A helical minibinder for ribosomal protein uS15

The chemical problem at this site was to cover exposed aliphatic and aromatic side chains without stranding the charged groups among them, since polar atoms that lose water need new partners. The target was small ribosomal subunit protein uS15 from Azobacteroides pseudotrichonymphae genomovar. CFP2.

Target sequence: MYLNPEKKKEFFAKYGKSNTDSGSPEGQIALFSYRISHLTEHLKVNRKDYNTERSLKMLVGKRRRLLDYLKRCDIGRYRFIINELGIRR

The starting binder, our first baseline, had 83 residues: SNAELYKKIADLVKEMRKLFKELLKKGDAAYYEKKTKVFEKLKKVAEKVGDEKAKEILERMEYAHGIVKNVAKVIKEDKEAAQ

Structure prediction before any mutation:
Amino acid sequence: MYLNPEKKKEFFAKYGKSNTDSGSPEGQIALFSYRISHLTEHLKVNRKDYNTERSLKMLVGKRRRLLDYLKRCDIGRYRFIINELGIRR
Amino acid sequence: SNAELYKKIADLVKEMRKLFKELLKKGDAAYYEKKTKVFEKLKKVAEKVGDEKAKEILERMEYAHGIVKNVAKVIKEDKEAAQ
């Protein structure tokens, strides 16, 4: 189902904001960054936990794709979030 | 002077970013509480300046602080689930 660009913008602004702040790309990137950091520290102690290692790689990929999306769509928001989180570009 | 106030704003923004990074790395909601105190200082200084640039900085930092609050909520939920 196709939504015109302005209806699509209104739809995502409404539901992203009214549900949670984590519904935004920036919020999701922050949550991924928290979980990535947690799993990274876990694996320093539990080096042979291959299920956790797979989960970590999936989260890194998800964050990467979301950052790439944000960079294409809104360079200002992309620059903002990488500075806030200290993500190496 | 406004130049001194803008320098203080920049320092507070740096501290807020540091606390956000610590929250994500350490997974400790206490960093959110510390960041909230620094954010309240930023609000006071930005309101004292009162121009469009200071208002824009405050709006961006308020948005970032909303994200930090949600991350802190998830951290607290994770701790409760682990017990």
């Amino acid at each position: 189902m196709y939504l015109n660009p302005e209806k699509k913008k209104e739809f995502f602004a409404k539901y992203g904001k009214s549900n949670t702040d984590s519904g935004s790309p920036e919020g999701q990137i922050a949550l991924f960054s928290y979980r990535i950091s947690h799993l990274t520290e876990h694996l320093k102690v539990n080096r042979k936990d291959y299920n956790t290692e797979r989960s970590l790689k999936m989260l890194v990929g998800k964050r990467r794709r979301l950052l790439d999306y944000l960079k294409r769509c809104d360079i200002g928001r992309y620059r903002f979030i990488i500075n806030e989180l200290g993500i190496r570009r | 002077s406004n130049a001194e106030l803008y320098k203080k704003i920049a320092d507070l923004v740096k501290e807020m970013r540091k606390l956000f990074k610590e929250l994500l790395k350490k997974g400790d909601a206490a960093y959110y509480e510390k960041k909230t105190k620094v954010f309240e200082k930023l609000k006071k200084v930005a309101e004292k300046v009162g121009d469009e640039k200071a208002k824009e900085i405050l709006e961006r930092m308020e948005y970032a602080h909303g994200i930090v609050k949600n991350v802190a909520k998830v951290i607290k939920e994770d701790k409760e689930a682990a017990q």

Its helix 1 lay against the target's E84, L85 and Y34, while helix 3 ran across F80, E26, L31 and Y34. Every structure and binding effect here came from computation, and none was measured.

1. We begin with L to W at position 24, in binder helix 1, where leucine rested against the target's Y34 and L85. Predicted binding was far weaker, and the baseline stood. No reliable pose emerged, perhaps because the indole was too bulky for this space.

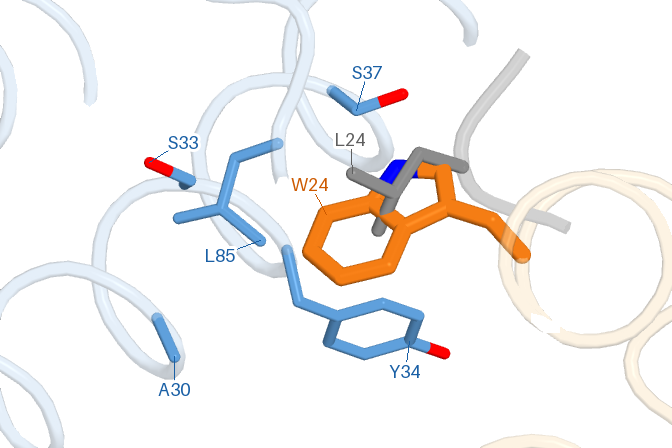
L to W at position 24, with the old side chain gray, the new one orange, and target residues including Y34 and L85 blue. Only one of the repeated predictions is pictured each time, with dashes for its possible hydrogen bonds; the text goes by what most predictions agree on, which may be fewer bonds.

2. Also in helix 1, K to R at position 21 replaced a lysine that touched the target's L85. This was predicted to strengthen binding, and it became the baseline. Arginine kept that contact and hydrogen-bonded to the target backbone at N83 and E84. Its flat guanidinium group probably suited the carbonyls near that helix end.

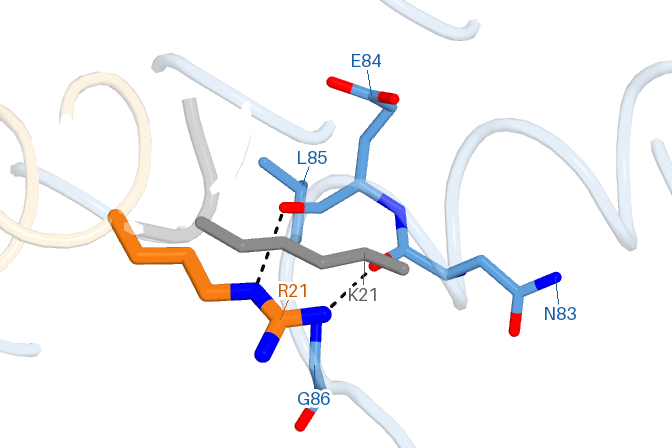
K to R at position 21, with target residues N83 through G86.

3. This variant combined F to E at position 20 with V to E at position 71. The phenylalanine had contacted the target's E84 and L85, and the valine A30, L31 and Y34. The pair was predicted to destabilize the complex severely and was dropped. The binder could not be placed with confidence. Burying carboxylates was a plausible cost, though neither mutation was tested alone.

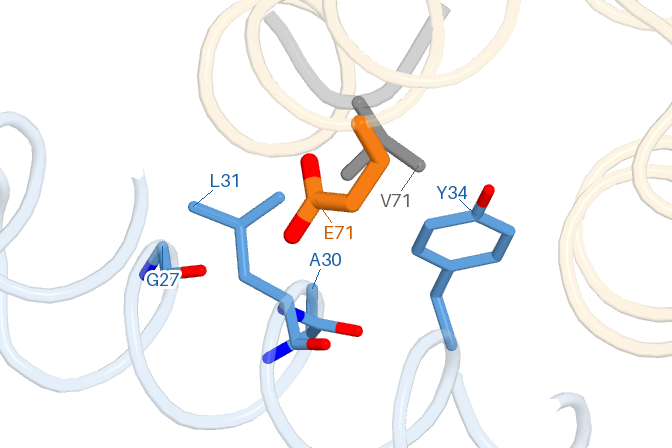
V to E at position 71, overlaid on the earlier pose, with target G27, A30, L31 and Y34.

4. D to V at position 78, in helix 3, removed an aspartate that touched the target's F11 and hydrogen-bonded to Y34. Predicted affinity hardly moved, so aspartate stayed. Valine retained only the F11 contact, suggesting that the hydrogen bond had contributed little on balance.

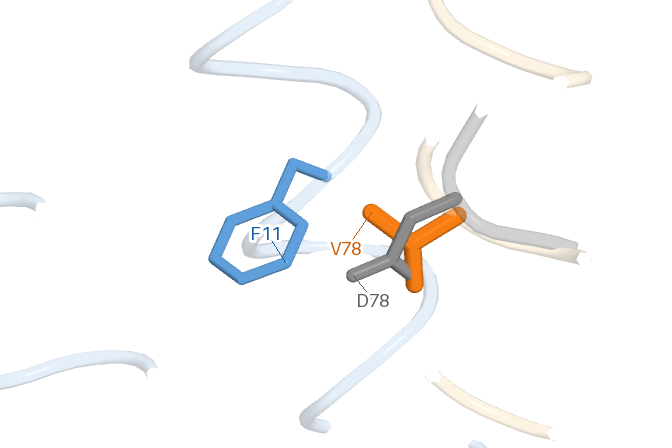
D to V at position 78 beside target F11, with the old binder overlaid on the new pose.

5. Next door, E to K at position 77 reversed a charge that had no lasting target contact. Predicted binding was essentially unchanged, as was the baseline. Lysine found no partner either, which probably explained the indifference.

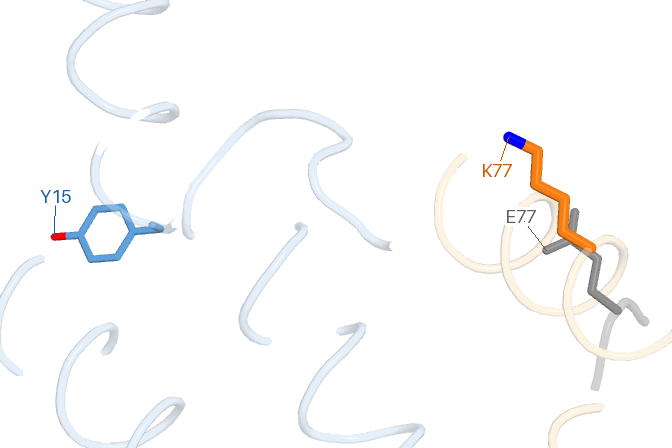
E to K at position 77, with target Y15.

6. D to E at position 78 lengthened the aspartate beside the target's F11 and Y34. The mutation was predicted to boost binding and was carried forward. The pose shifted, and glutamate formed a salt bridge with the target's R35. The extra methylene seemingly supplied useful reach.

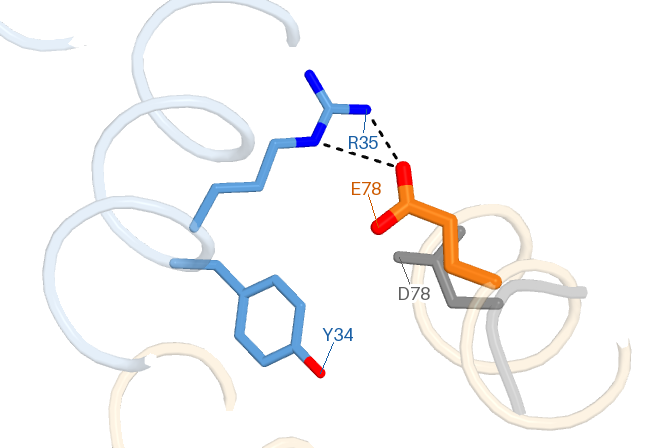
D to E at position 78 with target Y34 and R35, the old binder overlaid on the new pose.

7. L to M at position 23 came with E to Y at position 56. The leucine had only grazed the target's Y34, and the glutamate had no persistent contact. Predicted affinity decreased, and both were discarded. Neither new residue engaged the target, so the contacts left this loss unexplained.

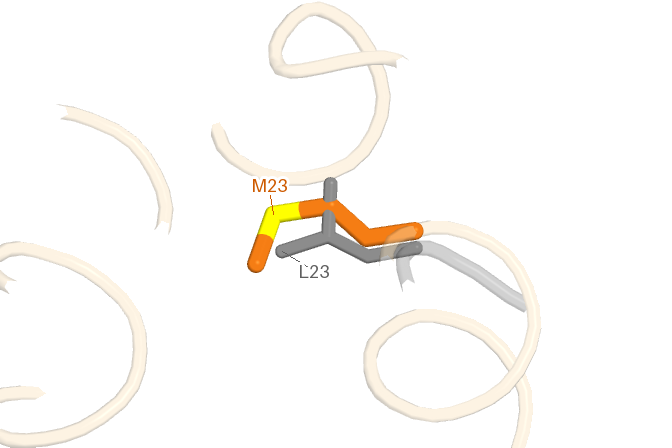
L to M at position 23, with no target residue near enough to draw.

8. R to K at position 17 altered a helix 1 residue that lay against the target's E84 and formed a salt bridge with it. Predicted binding stayed about level, and the baseline was retained. Lysine preserved both interactions in a shifted pose, so either cation apparently served.

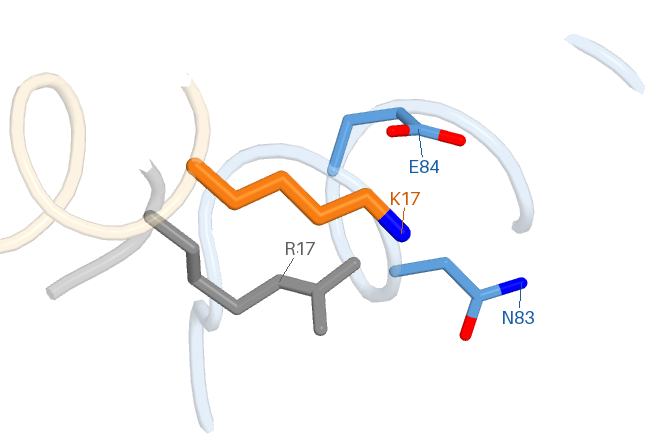
R to K at position 17, with target N83 and E84.

9. R to V at position 17 was paired with M to R at position 61, in helix 3. The old arginine had bridged to the target's E84, while the methionine by now had no regular contact. Together they were predicted to stabilize the complex, giving a new baseline. V17 packed against E84, R61 took over the salt bridge, and binder R21 gained contact with the target's L85. Supplying the charge from helix 3 may have helped, but the credit belonged to the pair.

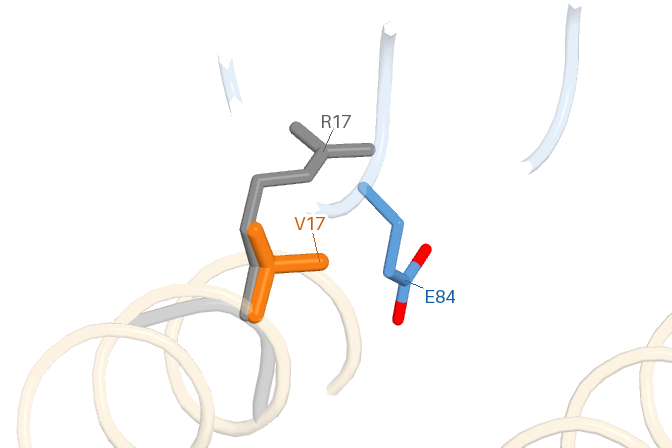
R to V at position 17 beside target E84, with the old binder overlaid on the new pose.

10. Here R to I at position 21 accompanied R to K at position 61. The first arginine had bonded to the target backbone at N83 and E84 and touched L85; the second had paired with E84. Predicted affinity decreased sharply, and both arginines stayed. K61 kept the salt bridge, but I21 merely brushed L85 and G86, and the pose moved. Losing the backbone bonds was a likely cause, although the mutations were not separated.

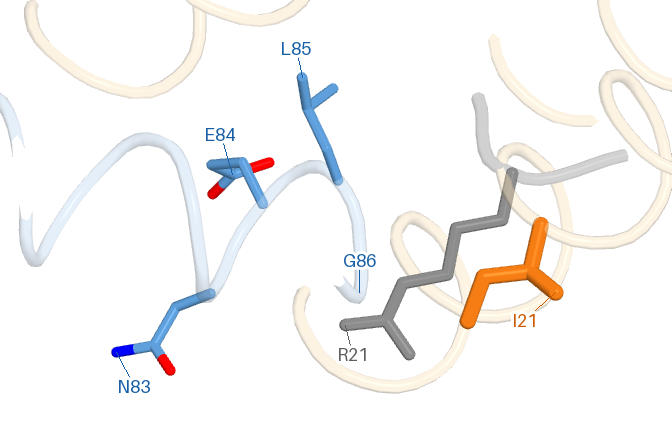
R to I at position 21, with target residues N83 through G86.

11. R to K at position 21, the residue bonded to the target backbone, was combined with G to Y at position 27, a binder loop residue that skimmed the target's Y34. The variant was predicted to diminish binding greatly and was set aside. K21 made only glancing contacts, and Y27 none that lasted. Positive charge alone seemed insufficient at 21, though replacing a flexible loop glycine could also have hurt.

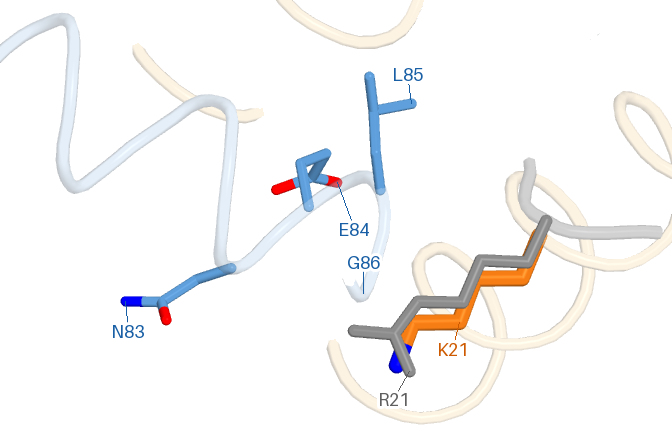
R to K at position 21, with target N83, E84, L85 and G86.

12. R to A at position 21, by itself, trimmed away the side chain that met the target's N83, E84 and L85. Predicted binding was much weaker, so the baseline held. Alanine made no sustained contact, and binder F20 lost the target's A30. This single mutation supported an anchoring role for arginine.

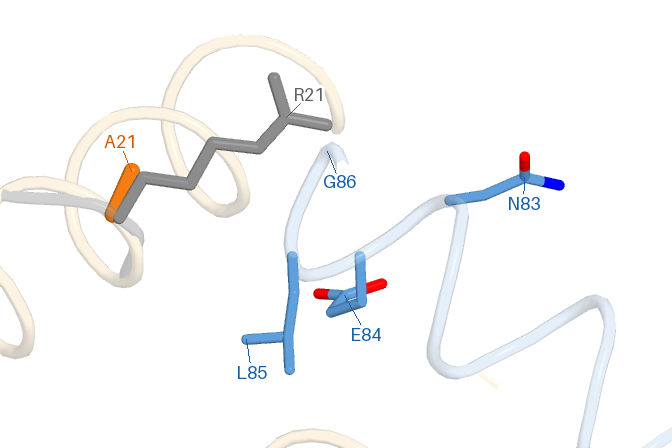
R to A at position 21, with target residues N83 through G86.

13. E to M at position 78 replaced the glutamate that touched the target's Y15 and paired with R35. There was no appreciable change in predicted affinity, and glutamate remained. Methionine settled against the target's F11 and Y34 instead. Nonpolar packing apparently compensated for the salt bridge, so reach may have mattered more than charge.

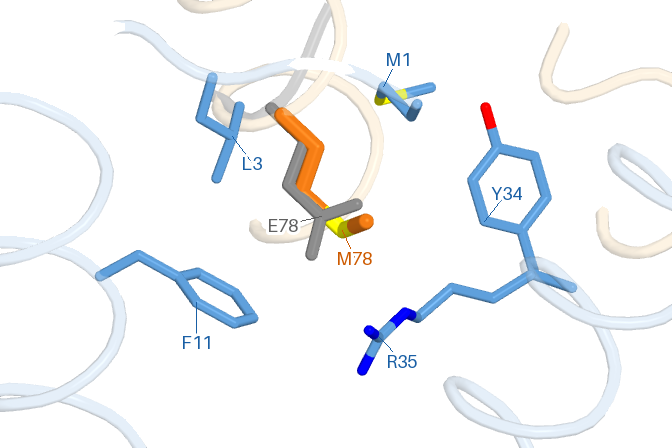
E to M at position 78 with target residues including F11, Y34 and R35, the old binder overlaid on the new pose.

14. R to P at position 21 exchanged the arginine at the target's N83, E84 and L85 for a ring. This was predicted to weaken binding drastically and was not kept. Proline touched L85 but could not donate the hydrogen bonds, and it may also have distorted helix 1.

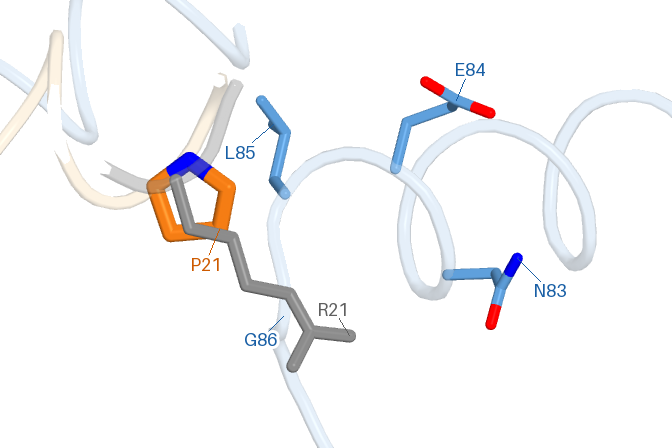
R to P at position 21, with target residues N83 through G86.

15. I to V at position 75 shortened a helix 3 residue lying on the target's Y34. Predicted binding was weaker, and isoleucine was retained. Valine still reached Y34, but binder V17 lost the target's E84, and binder V71 lost the target's G27. The smaller side chain perhaps seated the binder less snugly.

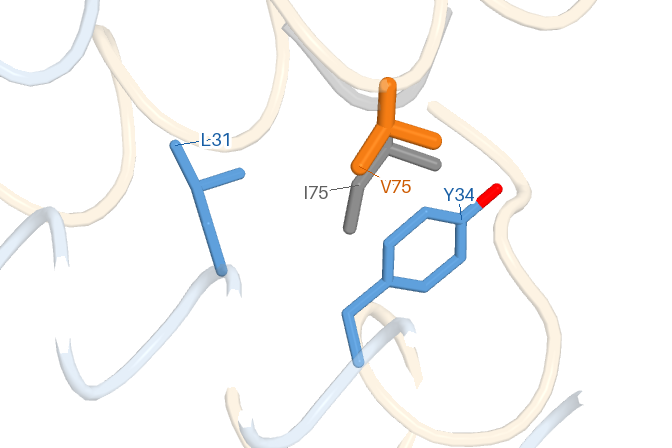
I to V at position 75, with target L31 and Y34.

16. R to I at position 21 was joined by K to E at position 48, in helix 2. The arginine had gripped the target backbone at N83 and E84, whereas the lysine had no stable contact. Predicted affinity decreased steeply, leaving the baseline in place. I21 scarcely reached the target's E84, and E48 stayed unengaged. The loss of arginine again seemed the likelier cause.

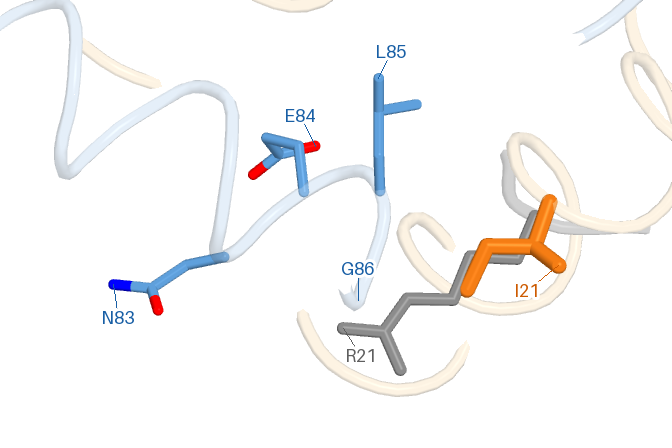
R to I at position 21, beside target N83, E84, L85 and G86.

The best design was therefore variant 9, which had a confidently modelled interface and far stronger predicted binding than the start. It carried R to V at position 17, K to R at 21, M to R at 61 and D to E at 78.

Final sequence: SNAELYKKIADLVKEMVKLFRELLKKGDAAYYEKKTKVFEKLKKVAEKVGDEKAKEILERREYAHGIVKNVAKVIKEEKEAAQ

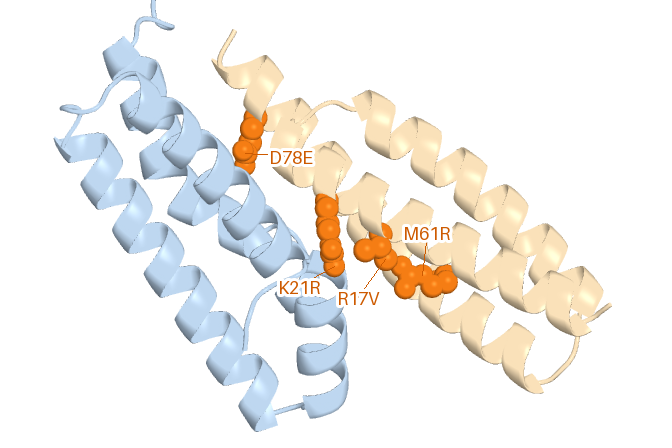
The final complex, with the target pale blue, the binder pale orange, and side chains that differ from the start as orange spheres.

So what did this target want? Most clearly, the predictions favored arginine at binder position 21, hydrogen-bonded to the target backbone at N83 and E84. They also favored a cation beside the target's E84, best supplied by binder R61 in combination with V17. At binder position 78 they preferred a long side chain, either glutamate reaching the target's R35 or methionine covering F11 and Y34.

Between these sites, the preferred design kept nonpolar packing: binder F20 on the target's A30 and L85, L24 on A30, V71 and V74 on L31, and I75 on Y34. Binder Y63, A64 and I67 met the target's E26 and F80 but were never varied. The predictions argued against tryptophan at binder position 24, glutamates at 20 and 71 together, shortening isoleucine to valine at 75, and giving up the arginine at 21.